User: The target is a transcriptional regulator from Acidimicrobiales, or possibly one domain of it.

Target sequence: MTLPTVLMSVRSPHVERLLSGEKTVELRRRRWRVPDGSSVLLYGSRKERAIVGSLVVKATTDGSPTAIWNAHGRASGLTRSEFRRYFDGAENAVAIEVCDVRSLEDPLTLDELRRRNPRFHVPQSYRFVPPDELAIVLNGERAQLLP

Starting binder sequence: MLSLEEALKELLEKAPSYKEALEKGNSEAIQIFADIHQPLASRYAKELGVSNEVYDKVFGDELFDELKDKELWEKIVEKAEYMLKVVKEIKANQ

Co-folded model of the target and the binder:
Amino acid sequence: MTLPTVLMSVRSPHVERLLSGEKTVELRRRRWRVPDGSSVLLYGSRKERAIVGSLVVKATTDGSPTAIWNAHGRASGLTRSEFRRYFDGAENAVAIEVCDVRSLEDPLTLDELRRRNPRFHVPQSYRFVPPDELAIVLNGERAQLLP
Amino acid sequence: MLSLEEALKELLEKAPSYKEALEKGNSEAIQIFADIHQPLASRYAKELGVSNEVYDKVFGDELFDELKDKELWEKIVEKAEYMLKVVKEIKANQ
Repeated sequence: MTLPTVLMSVRSPHVERLLSGEKTVELRRRRWRVPDGSSVLLYGSRKERAIVGSLVVKATTDGSPTAIWNAHGRASGLTRSEFRRYFDGAENAVAIEVCDVRSLEDPLTLDELRRRNPRFHVPQSYRFVPPDELAIVLNGERAQLLP
Repeated sequence: MLSLEEALKELLEKAPSYKEALEKGNSEAIQIFADIHQPLASRYAKELGVSNEVYDKVFGDELFDELKDKELWEKIVEKAEYMLKVVKEIKANQ
């Protein structure tokens, strides 16, 4: 079974912290159905408006916000205060441990992505990218981003 | 299989029941509601030949992961209503 490729939207400063290795855990409020080992293309939303790099899902853990903070908070790049605000009112938290971070030399901008695929859309959180779409949108960048 | 218009109408008809479930503390309701929404948004993006501006009303730089459950519910309803409006306008112009 071939593992999927995922396009994931991340905002500054979290995207920079993932690329630098300062942040090795991504936190989510909501269900994450991406298999461990999957490749993830990082779309920097709002500021970058581009694919800026990639990573691999190492492990996914669900738990209470308190349990997730205790186990993964240090690696998340959030202060305790930021974490409490993000998970205020939540019964569940998801920790996504990541590895194999790669930065793209020249970010692949939304304008160029749309030039290559006129129907390209930025995910509201994350989406799977079918192989035929990958072939269209990742021309010379594939070797930099994917194993 | 429902058409995109029919599926959007069904999502919107069910939206109040998901809101009620959330108000009663059933946090799984938002997960299910979002799971129904996502494939419809993808169909919207892939099936309609509309301008980037029209696509961006649904897929702008807004991050669903930063929204709390009630805010996400409201945003999904807003986007589904917009998608339904666009689908109806395209059909009316054919």

Reply: All structures and outcomes here are computed, with predicted complexes judged at the binding interface, and none is measured.

User: In the first trial, does Q31->S + D56->A + L63->K make the binder less effective?

Reply: Yes, far less in the prediction, with no reliable placement on the target. The swaps shorten Q31, which hydrogen-bonds to the target's R31 backbone, remove D56's salt bridge to target R114, and put a positive charge beside target R11. Any of these could hurt. The starting design remains the current lead.

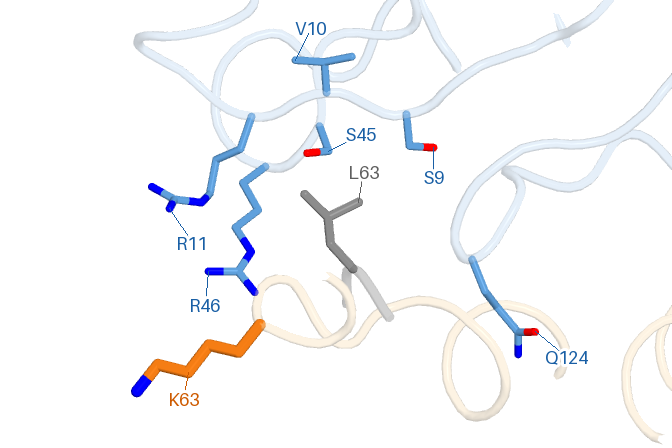
L63->K laid onto the earlier pose near target S9, R11 and R46, with the old side chain gray, the new one orange and target residues blue. Dashes in these pictures mark polar contacts in a single prediction; the discussion ignores those that don't recur across predictions.

User: After Q38->L + E62->W + L67->F + K79->I, how well does it bind?

Reply: Probably far less well, and the pose becomes uncertain. Leucine cannot make Q38's hydrogen bond to the target's Y126 backbone. E62 and K79 only graze the target, and L67 bonds through its backbone, so bulky aromatics in the binder's loop are another possible cause. The swaps are dropped.

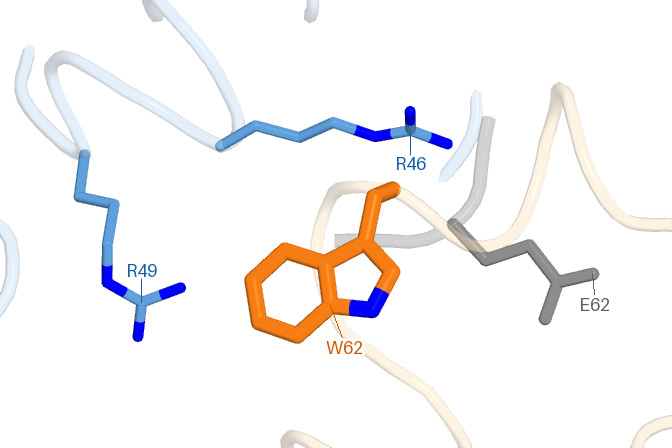
E62->W beside target R46 and R49.

User: Is S27->K + Y55->L + L67->I predicted to strengthen or weaken binding?

Reply: Predicted to strengthen it, making this the current lead. K27 lies against target E91, an oppositely charged partner, where serine made a hydrogen bond. L55 gives up tyrosine's contact with target R119, I67 keeps the backbone bond to target R30, and the binder's N52 gains a hydrogen bond to target R114. These mixed changes don't clearly explain the gain.

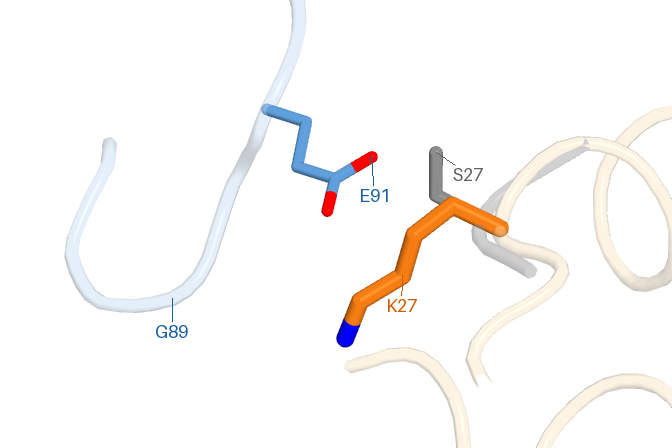
S27->K beside target G89 and E91.

User: Does Q31->D + I32->D + N52->S weaken the binder?

Reply: Yes, greatly, as predicted: no dependable pose emerges. Acids in helix 2 look suited to the target's R30 and R31, while serine in helix 3 may be too short to replace N52 against target R114. The cause is unresolved, and the current lead stays.

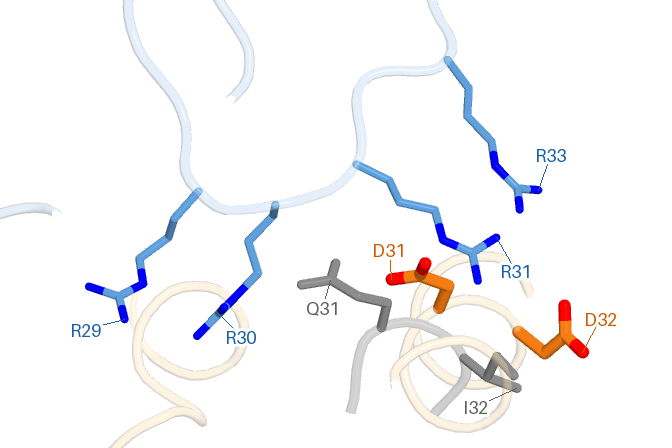
Q31->D and I32->D laid onto the earlier pose near target R29, R30, R31 and R33.

User: How does it bind after S42->D + E62->D + D69->S + L72->A?

Reply: Probably much less well, without a trustworthy pose, so nothing is kept. In helix 4, D69 forms a salt bridge with target R30 and L72 rests against it, so trimming both plausibly loosens that grip. S42's hydrogen bond to target H121 is also at risk.

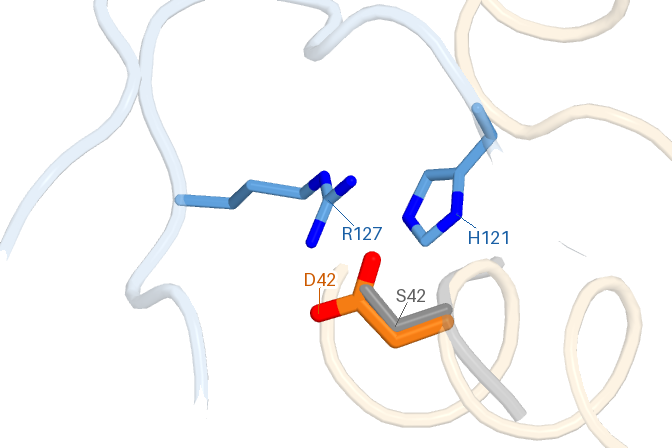
S42->D laid onto the earlier pose near target H121 and R127.

User: Is I32->D + D35->E + Y44->F + E66->D predicted to help or hurt?

Reply: Predicted to help, and it becomes the current lead. D32 forms a salt bridge with target R31, which isoleucine only brushed. E35 keeps the bridges to target R31 and R33, D66 keeps the one to target R11, and position 44 still makes no steady contact. Better charge pairing is a plausible reason, though no swap is isolated. I32->D is evidently tolerable in this combination.

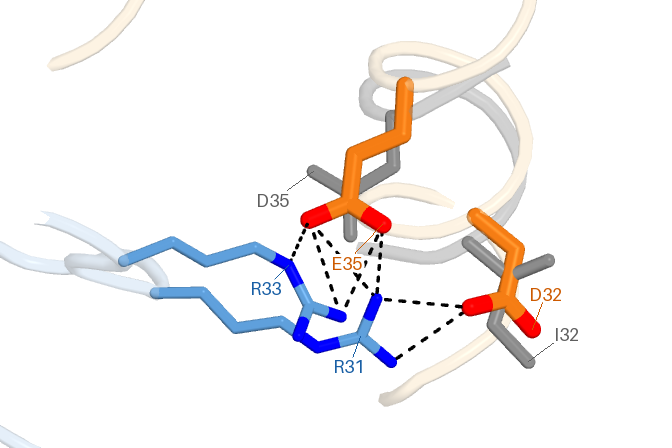
D35->E and I32->D beside target R31 and R33.

User: Does K27->S + Q31->E + N52->D + I67->L make it less effective?

Reply: No, it is predicted to be about equally effective. E31 keeps glutamine's bond to the target's R31 backbone and adds a salt bridge to R30, while D52 pairs with target R114. S27 hydrogen-bonds to target E91 again, but the binder's F64 loses its backbone bond to target R30. The extra bridges bring no net gain, so the current lead stays.

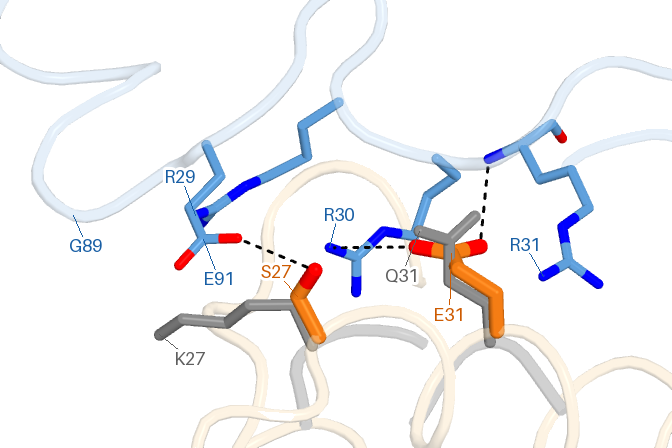
Q31->E and K27->S near target R30, R31 and E91.

User: After Q31->R + L63->F + K68->L, how well does it bind?

Reply: Probably far less well, so these are discarded. The binder's new R31 sits near the target's R31, like charge against like, and loses the bond to its backbone. L68 gives up lysine's salt bridge to target D88, and the binder's D69 loses its bridge to target R30. Poorer charge pairing may outweigh F63's added contact with target R28 and S125.

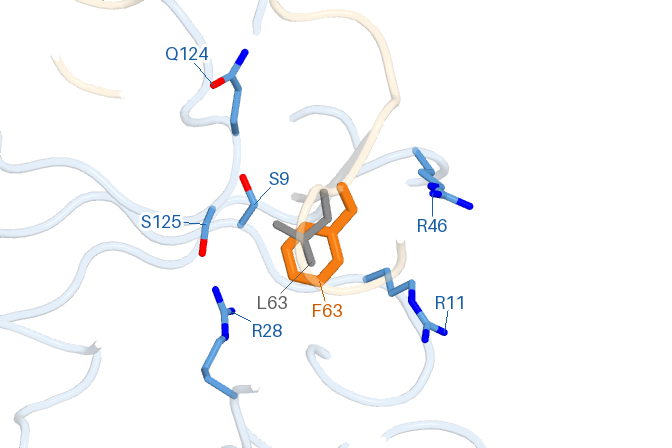
L63->F among target S9, R11, R28 and S125.

User: Is Q31->Y + F64->L + D65->W + D69->Y predicted to strengthen or weaken binding?

Reply: Predicted to weaken it greatly, leaving the current lead in place. W65 loses aspartate's salt bridge to target R28 and hydrogen bond to S125. Y69 loses the bridge to target R30, and Y31 the bond to the target's R31 backbone. L64 still touches target Q124, but without F64's backbone bonds. Aromatic bulk seems a poor substitute for this polar network.

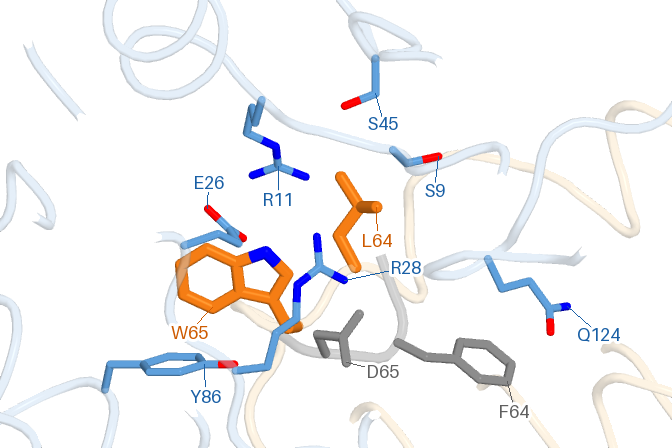
D65->W and F64->L near target R28, Y86 and Q124.

User: Does K27->S + Q31->D + H37->Y + K75->A weaken the binder?

Reply: No, predicted binding is about equal, and the current lead stays. D31 holds the target's R31 backbone and bridges to R30, much as glutamate did. S27 hydrogen-bonds to target E91, and position 75 has no steady contact either way. Y37 loses histidine's hydrogen bond to target Q124, which suggests that bond is dispensable here.

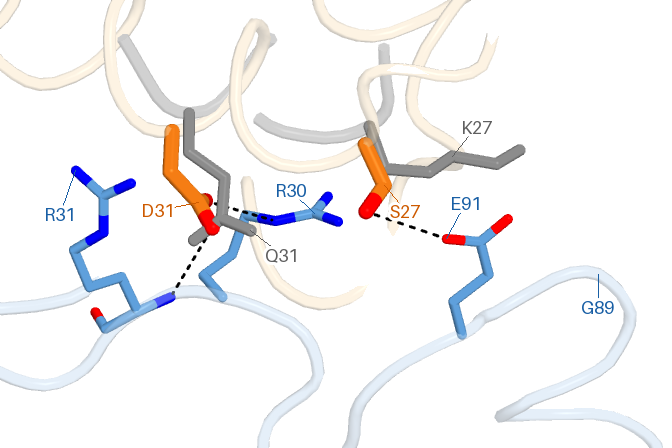
Q31->D and K27->S near target R30, R31 and E91.

User: How does it bind after Q38->M + G49->E + L63->E?

Reply: Probably about as well as before, so the swaps aren't adopted. Where leucine touched target S9, E63 also reaches R11, hydrogen-bonds to S45 and bridges to R46. E49 pairs with target R119, and M38 leans on target Q124. Why this gives no gain is unclear, although exposed charges must shed water to pair up.

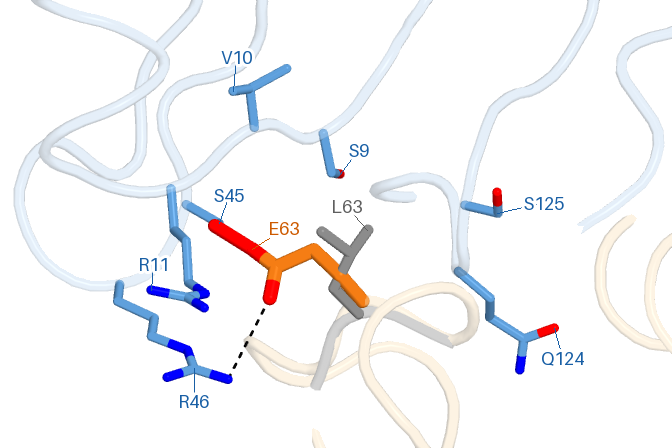
L63->E among target S9, R11, S45 and R46.

User: Is Q31->A + F59->L + F64->R + K68->R predicted to help or hurt?

Reply: Predicted to hurt badly, with no reliable pose, so it is set aside. Alanine cannot make Q31's side-chain hydrogen bond. The binder's loop also loses F59's ring, which covers target H121, V122 and Q124, and F64's ring against Q124, while gaining positive charge near target arginines. The blame can't be divided.

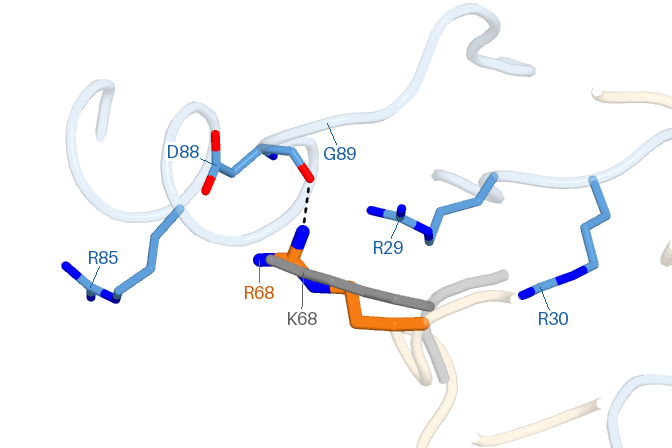
K68->R near target R29, R30 and D88.

User: Does Q31->M + V58->W + I67->L make it less effective?

Reply: Yes, far less in the model, and the current lead stands. M31 still lies against target R30 and R31 but loses glutamine's backbone-directed hydrogen bond. W58 adds contact with target H121 and Q124, while the binder's D61 loses its hold on target R49. Since L67 appeared in a neutral trial, methionine and tryptophan are the likelier causes.

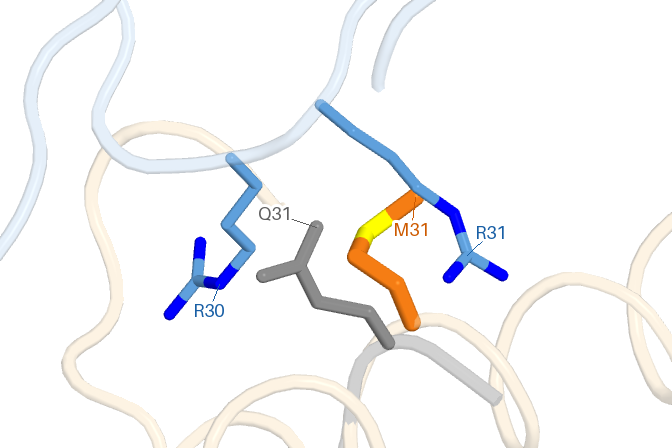
Q31->M beside target R30 and R31.

User: After Q31->M + E35->L + G49->Y + I67->N, how well does it bind?

Reply: Probably far less well, so none carries forward. M31 touches only target R30, L35 loses the salt bridges to target R31 and R33, and the binder's D32 loses its bridge too. Y49 merely skims target R119, and N67 keeps the backbone bond to target R30. Helix 2 letting go of these arginines is the likeliest explanation.

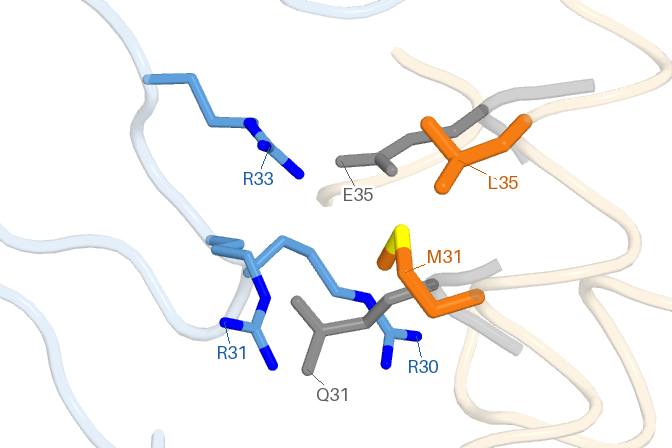
Q31->M and E35->L near target R30, R31 and R33.

User: Is A45->P + N52->D + F64->D + K68->V predicted to strengthen or weaken binding?

Reply: Predicted to weaken it greatly, so it is dropped. The binder shifts, with positions 45 and 52 leaving target H121 and R114. D64 finds target R46 but no longer lies against Q124, and V68 loses the bridge to target D88. Proline may distort helix 2, and losing F64's ring may unseat the loop.

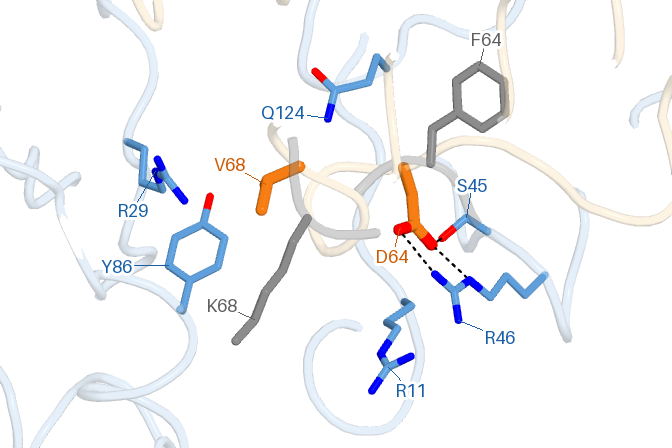
F64->D and K68->V near target R29, R46 and Q124, with the old binder laid onto the new pose.

User: Does L55->M + D61->N + K68->R weaken the binder?

Reply: No, it is predicted to bind about equally, and the current lead stays. M55 reaches target R119, and N61 replaces the salt bridge to target R49 with a hydrogen bond. R68 keeps the bridge to target D88 and bonds to the R85 and D88 backbones, but approaches the like-charged R29. These conservative swaps seem to preserve enough.

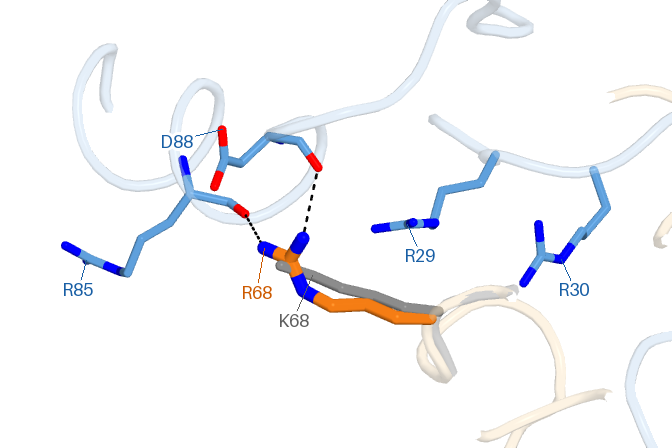
K68->R among target R29, R30, R85 and D88.

User: How does it bind after K46->D + N52->W + D56->N + D65->A?

Reply: Probably much less well, with no credible pose, so nothing is kept. Neutralizing D56 and D65 removes the charges that pair with target R114 and R28. Tryptophan may also crowd R114, and aspartate may not match K46's reach to target H121.

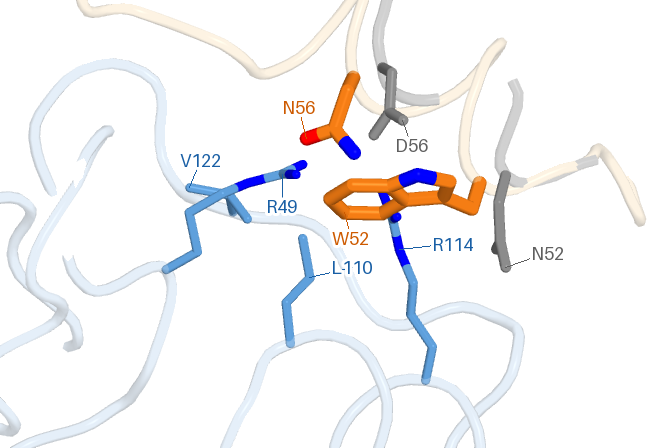
N52->W and D56->N laid onto the earlier pose near target R49 and R114.

User: Is K27->R + Q31->D + D56->Y + D61->W predicted to help or hurt?

Reply: Predicted to hurt badly, again without a dependable pose. D31 was tolerated once and R27 keeps lysine's charge, so suspicion falls on the aromatics replacing D56 and D61, the acids facing target R114 and R49. The current lead is unchanged.

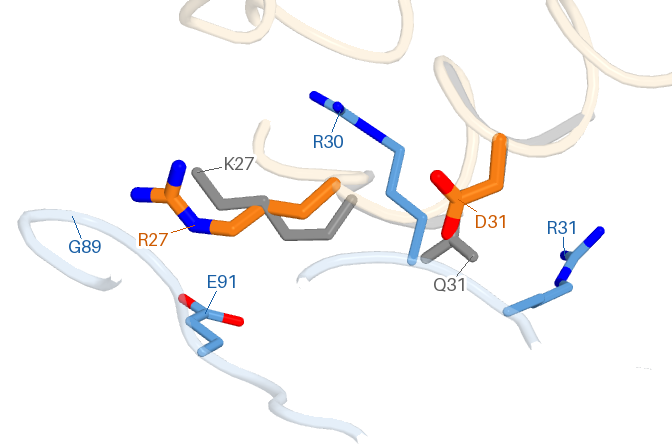
Q31->D and K27->R laid onto the earlier pose near target R30, R31 and E91.

User: Which design is best overall, and what does this target want?

Reply: The best combines S27->K + Y55->L + L67->I with I32->D + D35->E + Y44->F + E66->D. It is predicted to bind far better than the start, with a confidently modelled interface.

Final sequence: MLSLEEALKELLEKAPSYKEALEKGNKEAIQDFAEIHQPLASRFAKELGVSNEVLDKVFGDELFDDIKDKELWEKIVEKAEYMLKVVKEIKANQ

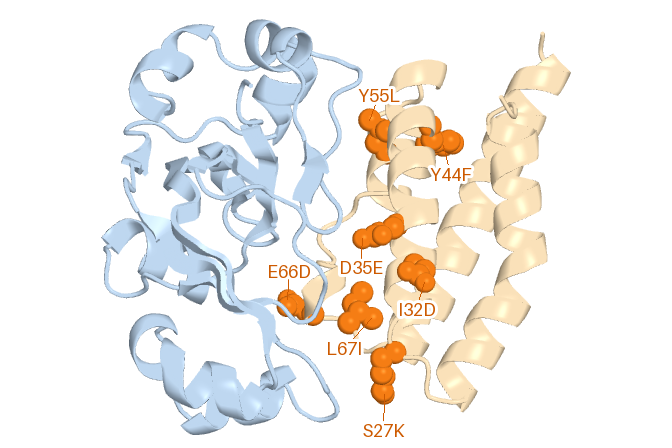
The whole final complex, with the target pale blue, the binder pale orange and side chains that differ from the start as orange spheres.

Because swaps always came in groups, each position's role is an inference. The predictions favor acids facing the target's arginines: binder positions 28, 32 and 35 at R31 and R33, 56 at R114, 65 at R28, 66 at R11 and 69 at R30. Every trial that removed the acid at 35, 56, 65 or 69 fared far worse, though adding more salt bridges did not reliably help.

At binder position 31, they favor glutamine, glutamate or aspartate, which can hydrogen-bond to the target's R31 backbone. They also favor keeping the rings of F59 and F64 against the target's H121 to Q124 stretch, a positive residue at 68 for target D88, and aspartate or asparagine at 61 for target R49.

They disfavor positive charge at binder positions 31, 63 and 64, proline in helix 2, and hydrophobic or aromatic side chains in place of the acids that meet the target's arginines.